The target is a PhzF family phenazine biosynthesis protein from a Verrucomicrobiota bacterium.

Target sequence: MGKRTYEFVQLDVFTRTPLTGNPLAVFTDARGLSDGEMQALAREMNLSETTFILPRERATEARAGKQVRIFTVAEELPFAGHPTLGTALYLYNLRSDRGLKTTDEIVLDLKAGRIPVRFAADSEKSGP

Starting minibinder sequence: GLRAYIPPEDLPGLVEDEDDIEDLSARINLNLEDNMVEEPIDLSEINLDGRPESPELVARREARYRRIERQRRALERRWLRTDDGRAYLAQ

Predicted complex (target, then binder):
Amino acid sequence: MGKRTYEFVQLDVFTRTPLTGNPLAVFTDARGLSDGEMQALAREMNLSETTFILPRERATEARAGKQVRIFTVAEELPFAGHPTLGTALYLYNLRSDRGLKTTDEIVLDLKAGRIPVRFAADSEKSGP
Amino acid sequence: GLRAYIPPEDLPGLVEDEDDIEDLSARINLNLEDNMVEEPIDLSEINLDGRPESPELVARREARYRRIERQRRALERRWLRTDDGRAYLAQ
Repeated sequence: MGKRTYEFVQLDVFTRTPLTGNPLAVFTDARGLSDGEMQALAREMNLSETTFILPRERATEARAGKQVRIFTVAEELPFAGHPTLGTALYLYNLRSDRGLKTTDEIVLDLKAGRIPVRFAADSEKSGP
Repeated sequence: GLRAYIPPEDLPGLVEDEDDIEDLSARINLNLEDNMVEEPIDLSEINLDGRPESPELVARREARYRRIERQRRALERRWLRTDDGRAYLAQ
């Protein structure tokens, strides 16, 4: 078989002290990875969590949200706060229509279920 | 800044990080084309089975970590020169 290459981005979702944060790795198109391969990639990244986006047909995503799996170095989690928010922020940043409404939403389809993540402008210029 | 949150009625089970979830104010330093840390990983370059790793595999991993860290620091230095970053430093 030829090379099996996957792309990831690394995000720092902690805004208070950027260099001291616990960054998140997000595999942006993980179709074709087995459970064991996702776990091995999470070990390779050696971060607190690594997420995997699994694109699906447009109609399915409209109904159920964007499928995402979350792994620690040791095991898969059905839900975790920062990885959920960080992955949704990545997806939100890709949208051309972001900021057109007072509240925007990205829906993730996690093992724990359908998780809506909402985005709203904050009146403060810099958060905690 | 941008607030990101999950409506409380949609939180699954008991969540220990509720304060982080409900009050997360994220400054995302994502610039997908020019500033994103984007790295390809080939599955032949990682340890899939837990066996002891060759020095070559370890060296490739360390080189990738250094590339990622250089990019993260460059993004952060750029952010520190923005209005938001200057406000953060003035605290």

All structures and binding effects here are predictions from evaluating computer-built interfaces, not measurements.

## Step 1: Strand and helix

What happens when the binder takes two substitutions, Tyr5 to Arg and Arg61 to Lys?

Result: The variant is predicted to bind much worse, so the starting design remains the current lead. Tyr5, in the first strand, lies against target Arg118. Arginine keeps the backbone hydrogen bond there but brings like charges together. In the first helix, Lys61 touches target Glu44 without the original salt bridge. Either change could be costly.

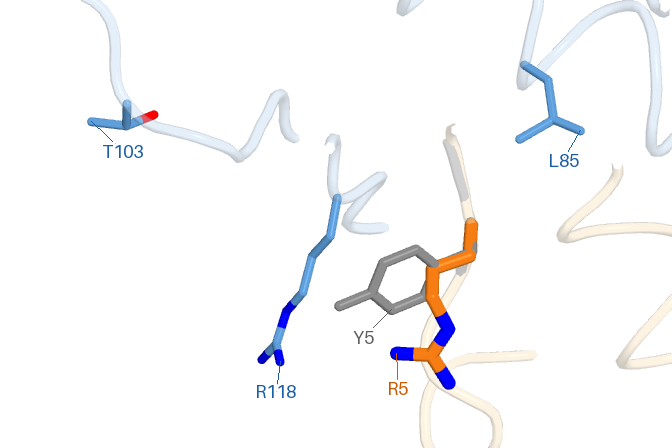
Tyr5 to Arg near target Arg118, with the old side chain gray, the new one orange and target residues blue. Each close-up shows one of several predicted models, with close polar atoms joined by dashes; the discussion ignores those that don't recur across predictions.

## Step 2: Around target Glu44

How does the binder fare with Ile21 to Val, Glu39 to His, Ile46 to Val and Arg61 to Gln?

Result: The modelled interface deteriorates sharply. Gln61 trades the salt bridge to target Glu44 for a hydrogen bond, and His39 loses backbone pairing with target Phe8. The shorter loop valines give up target Phe79 (from position 21) and Leu41 and Glu44 (from 46). These losses cannot be weighed separately.

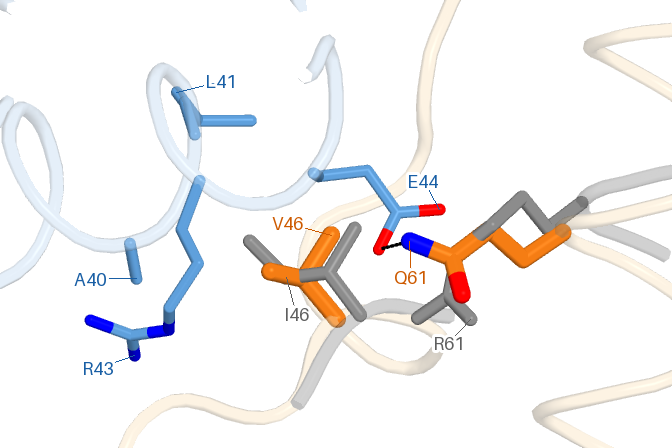
Ile46 to Val and Arg61 to Gln beside target Ala40, Leu41 and Glu44.

## Step 3: Two similar shapes

Do Leu11 to Ile and Asp42 to Asn in the binder make a difference?

Result: Predicted binding is about the same, and the current lead stays. Ile11 rests more fully against target Phe79. In the third strand, Asn42 keeps the hydrogen bond to target Thr5 but loses those made by aspartate to the Arg4 backbone, along with the Lys3 contact. The negative charge seems dispensable.

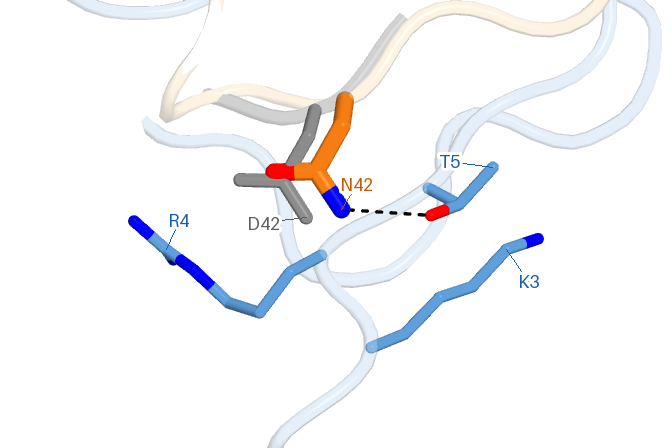
Asp42 to Asn beside target Lys3, Arg4 and Thr5.

## Step 4: Longer side chains

What follows from binder Ala4 to Leu with Asp84 to Glu?

Result: The variant performs comparably in silico and is not kept. Leu4 adds target Leu85 to alanine's hydrophobic neighbours, Leu89 and Phe119. Glu84, in the second helix, forms a new salt bridge with target Arg16. Extra contacts do not guarantee a gain.

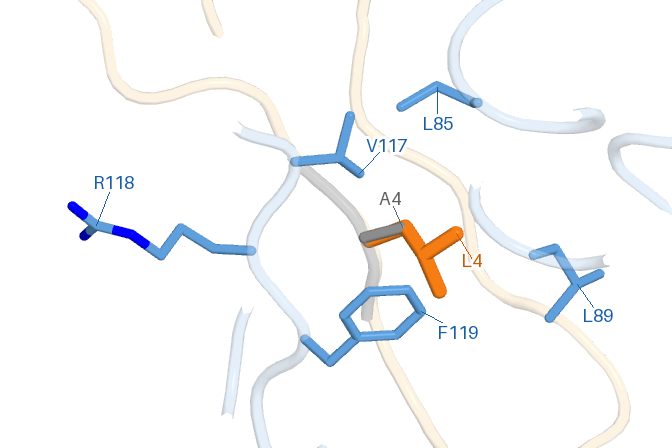
Ala4 to Leu among target Leu85, Leu89 and Phe119.

## Step 5: Aromatics in loops

How do binder Leu30 to Phe and Leu43 to Trp affect the interface?

Result: They are predicted to diminish binding greatly. Leu43 nestles among target Arg4, Tyr6, Leu33, Glu37 and Leu41. Tryptophan touches them all, but its backbone bond to Arg4 disappears, as does the bond from binder Asp42 to target Thr5. The bulky ring may displace the backbone. Phe30, meanwhile, loses a faint contact with target Asn93.

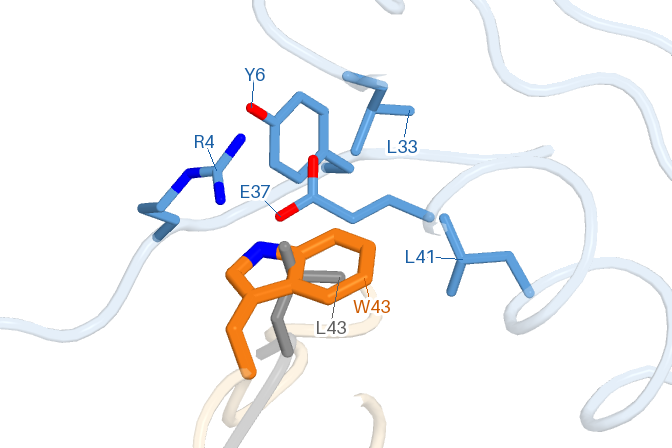
Leu43 to Trp among target Arg4, Tyr6, Leu33, Glu37 and Leu41.

## Step 6: The second strand

What do binder Ser25 to Tyr and Arg27 to Phe do?

Result: The modelled interface holds steady, and neither is adopted. Tyr25 only grazes target Leu85. Phe27 leans on target Arg16 in place of arginine's hydrogen bond to the Gly127 backbone, possibly an even trade.

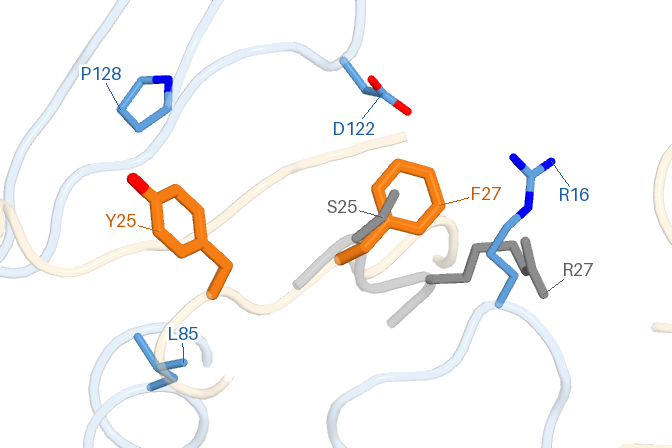
Ser25 to Tyr and Arg27 to Phe near target Arg16 and Leu85, with the old binder overlaid on the new pose.

## Step 7: Two strands

Does binder Arg3 to Asn with Ile28 to Trp shift the prediction?

Result: Predicted binding barely moves, leaving the current lead in place. Asn3 retains backbone pairing with target Ala120 and adds a hydrogen bond to Asp122. Trp28 exchanges one hydrophobic partner, target Leu89, for another, Phe14.

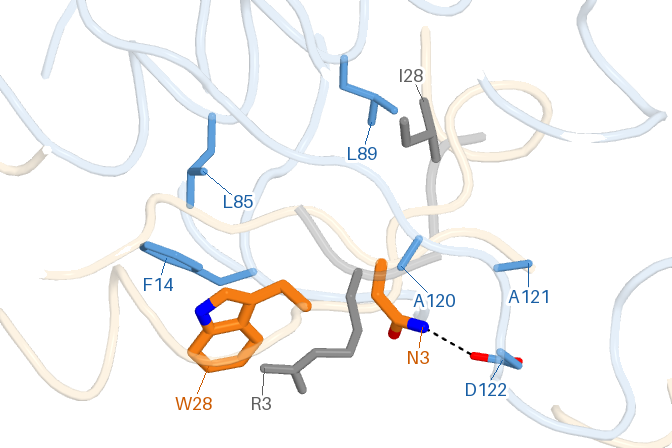
Arg3 to Asn and Ile28 to Trp near target Phe14, Leu89, Ala120 and Asp122.

## Step 8: Loop substitutions

What comes of binder Asp20 to Glu, Ile21 to Met, Leu43 to Tyr and Leu48 to Val?

Result: This variant underperforms badly in silico. Tyr43 keeps its backbone bond and hydrogen-bonds to target Glu37, but withdraws from Tyr6, Leu33 and Leu41, suggesting a poor fit in that hydrophobic pocket. Met21 also loses target Phe79. Glu20 merely brushes target Gly81, while Val48 settles against Glu37.

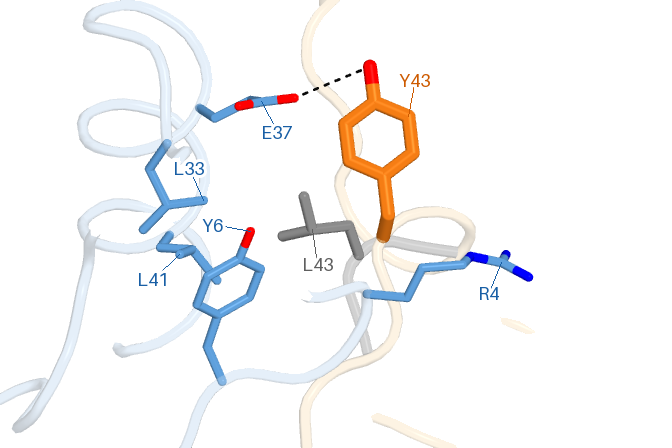
Leu43 to Tyr near target Tyr6, Leu33, Glu37 and Leu41.

## Step 9: Along the strand edges

How does the binder respond to Gly1 to Asp, Ile41 to Met, Asp42 to Glu and Leu48 to Ser?

Result: It is predicted to bind worse. Met41 preserves isoleucine's contacts with target Tyr6, Phe8, Phe27 and Leu41. However, Glu42 loses the hydrogen bond to the target Arg4 backbone, Ser48 touches less, and Asp1 sits against the like-charged target Asp122. No single cause stands out.

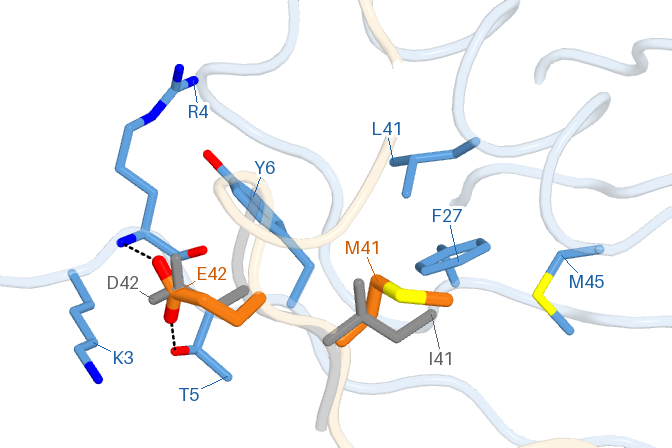
Ile41 to Met and Asp42 to Glu near target Arg4, Thr5, Tyr6 and Phe27.

## Step 10: Positions 43 and 61

What if the binder combines Leu43 to Tyr with Arg61 to Met?

Result: Predicted binding is far worse, and the binder cannot be placed reliably, so its new contacts are unknown. Plausibly it suffers from losing both leucine's pocket fit and the charge that pairs with target Glu44.

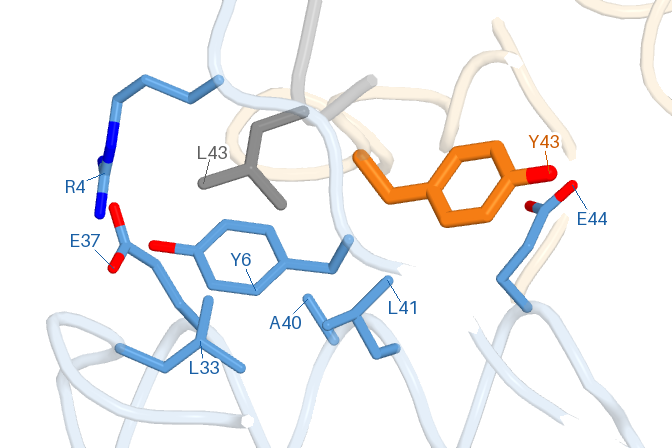
Leu43 to Tyr near target Tyr6, Leu33 and Leu41, with the variant overlaid on the earlier design's pose.

## Step 11: The first strand

What is the effect of binder Ala4 to Ile and Tyr5 to Trp?

Result: The pair is predicted to boost binding and becomes the current lead. Ile4 keeps target Phe119 and exchanges Leu89 for Leu85 and Val117. Trp5 preserves tyrosine's interactions with target Arg118 while spreading over Thr103, Phe119 and Ala120. Burying more nonpolar surface probably helps, though neither substitution is tested alone.

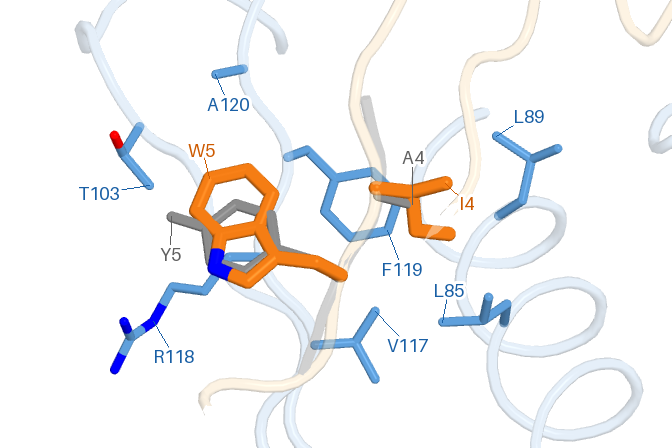
Ala4 to Ile and Tyr5 to Trp against target Leu85, Thr103, Val117, Arg118 and Phe119.

## Step 12: Strands and first helix

How do binder Ile4 to Val, Ile28 to Pro, Pro40 to Arg and Glu76 to Phe compare with the current lead?

Result: They are about level in silico and are set aside. Val4 loses target Val117, and Pro28 leaves Val13, Phe14 and Leu89. Arg40 now lies along target Thr5 and Glu7, and Phe76 adds Pro18 to its Leu19 contact. Gains and losses may cancel.

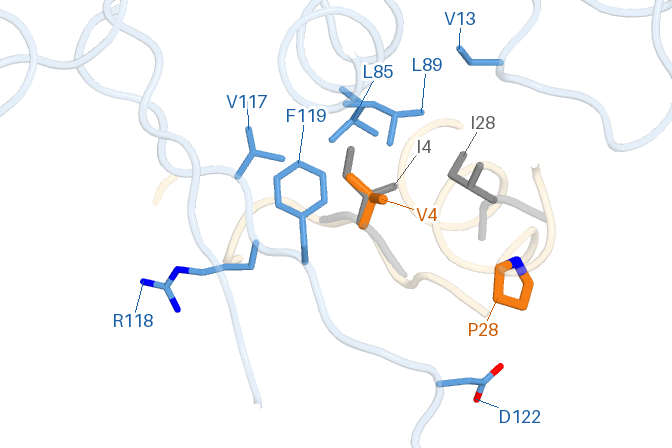
Ile4 to Val and Ile28 to Pro near target Val13, Leu89, Val117 and Phe119.

## Step 13: Mostly helical positions

What happens with binder Leu11 to Val, Arg73 to Gln, Glu76 to Phe and Asp84 to Glu?

Result: The modelled interface improves, and all four enter the current lead. Phe76 covers target Pro18 as well as Leu19, a nonpolar patch that should suit a ring better than a charge. Glu84 gains a hydrogen bond to target Ser126. Position 11 still lacks a lasting contact, and 73 still skims target Leu19. Phe76 and Glu84 each appeared earlier without a net gain, so credit belongs to the combination.

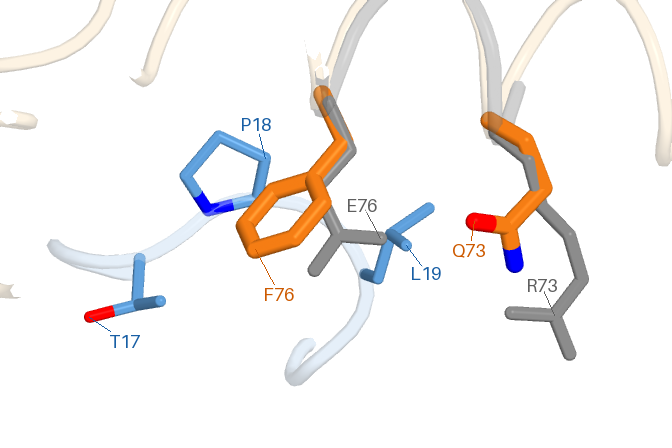
Glu76 to Phe and Arg73 to Gln beside target Thr17, Pro18 and Leu19.

## Step 14: Polar loop residues

Do binder Val15 to Asp and Asp23 to Ser matter?

Result: Predicted binding is essentially unchanged, so neither is kept. Position 15 has no stable target partner, and either residue at 23 only brushes target Gly81, His82 and Leu85.

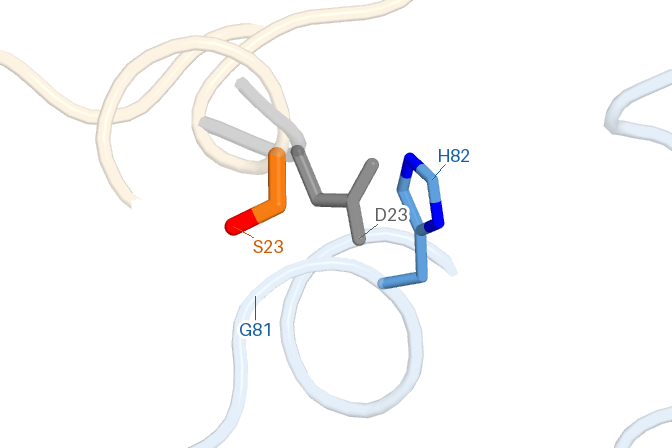
Asp23 to Ser near target Gly81 and His82.

## Step 15: Loop and helix

What about binder Val15 to Tyr with Arg61 to Asn?

Result: The variant underperforms the current lead by a wide margin in silico. Asn61 touches target Glu44 without a salt bridge, and binder Tyr65 loses its bond to that residue's backbone. Binder Arg27's salt bridge to target Glu124 also goes. Since position 15 stays out of contact, losing Arg61 is the likelier cause.

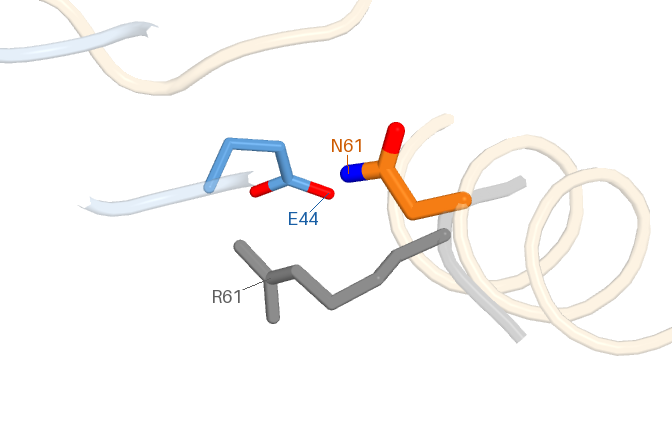
Arg61 to Asn beside target Glu44.

## Step 16: Third strand and nearby loop

How does the binder do with Pro40 to Leu and Arg51 to Ser?

Result: The modelled interface is of similar quality, and the current lead stands. Leu40 rests on target Thr5 and Glu7, which proline hardly reaches, but binder Glu38 now sits near the like-charged Glu7. Position 51 remains out of contact.

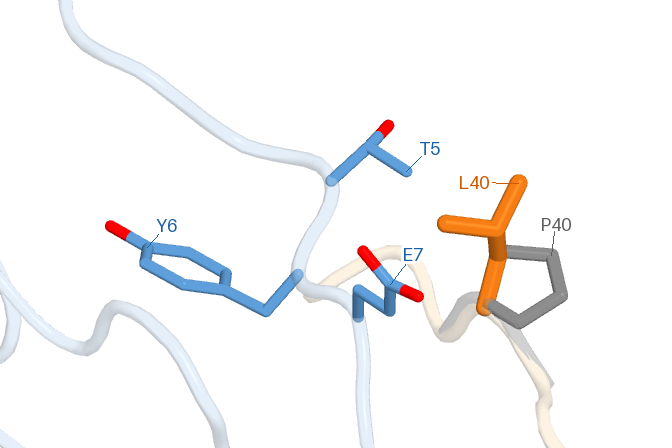
Pro40 to Leu beside target Thr5, Tyr6 and Glu7.

## Step 17: Changes in polarity

What follows from binder Ile4 to Lys, Pro7 to Glu, Leu30 to Ser and Glu45 to Tyr?

Result: The binder is predicted to bind much worse, and its pose shifts. Lys4 leaves hydrophobic target Leu85, Val117 and Phe119 for Arg118, perhaps because burying a charge is costly. Backbone bonds to target Arg118 and Asp122 break. Glu7 and Ser30 also shed most of their predecessors' contacts, and Tyr45 finds no partner, so the blame may be shared.

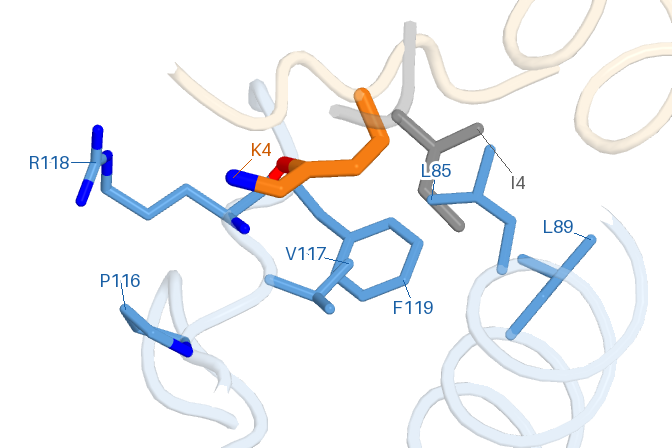
Ile4 to Lys near target Leu85, Val117, Arg118 and Phe119.

## Step 18: Moving a proline

Does binder Ile28 to Pro with Pro40 to Leu change matters?

Result: The variant roughly ties the current lead in silico and is not adopted. Pro28 loses target Val13 but keeps Phe14 and Leu89, while Leu40 again meets Thr5 and Glu7. Binder Asn29 gains a backbone bond to target Val13, possibly offsetting Arg27's lost salt bridge to target Glu124.

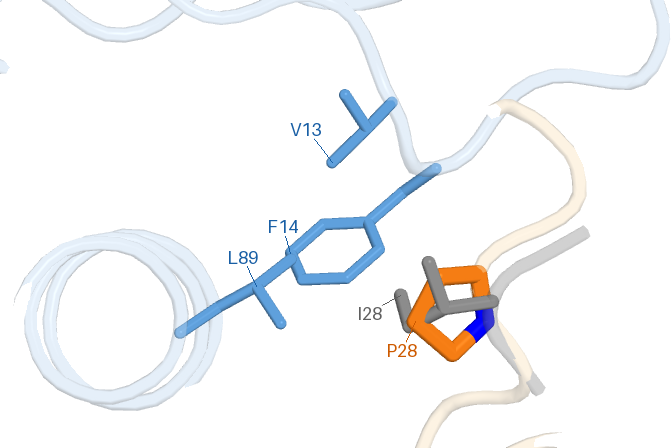
Ile28 to Pro near target Val13, Phe14 and Leu89.

## Step 19: Conservative swaps

What do binder Arg3 to Lys and Asp23 to Asn bring?

Result: Predicted binding stays about the same, and the current lead is retained. Lys3 keeps the backbone bond to target Ala120, which needs no arginine. Asn23 sits more snugly against target Gly81 and His82 without evident benefit.

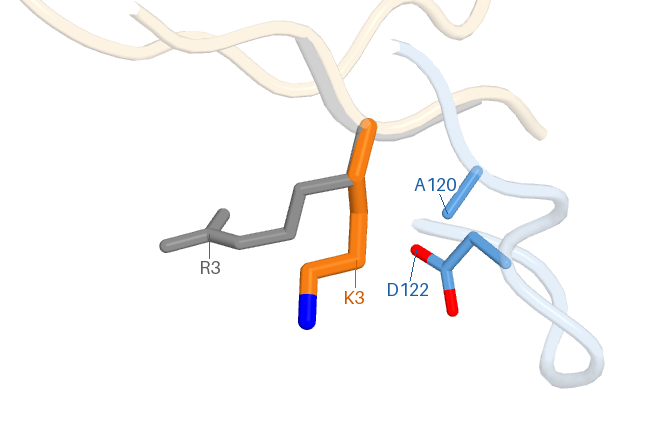
Arg3 to Lys near target Ala120 and Asp122.

## What the predictions favor

The best design comes from step 13. It carries Ile4, Trp5, Val11, Gln73, Phe76 and Glu84, and is predicted to bind better than the start, with a confidently modelled interface.

Final sequence: GLRIWIPPEDVPGLVEDEDDIEDLSARINLNLEDNMVEEPIDLSEINLDGRPESPELVARREARYRRIERQRQALFRRWLRTDEGRAYLAQ

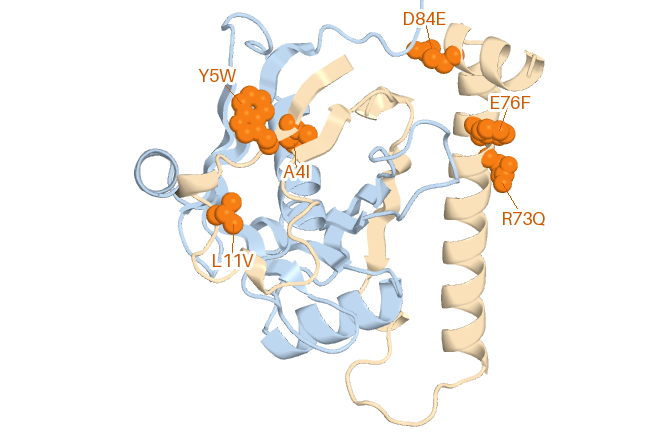
The final complex, with the target pale blue, the binder pale orange and side chains that differ from the start as orange spheres.

The predictions favor backbone pairing at two target strands: binder residues 1, 3 and 5 with target Asp122, Ala120 and Arg118, and binder residues 35 to 43 with the stretch from target Arg4 to Asp12.

Among side chains, they favor a branched hydrophobic residue at binder position 4 against target Leu85 and Phe119, and a large aromatic at 5 across target Arg118. Leucine suits position 43, beside target Tyr6, Leu33 and Leu41, and arginine suits 61, opposite target Glu44. Every variant replacing either fares much worse, though always alongside other substitutions. Phe76 over target Pro18 and Leu19 is favored in combination, while binder positions 3, 23, 28 and 40 appear tolerant.

The predictions argue against positive charges at binder positions 4 and 5, aromatic bulk at 43, and giving up the salt bridge from 61 to target Glu44.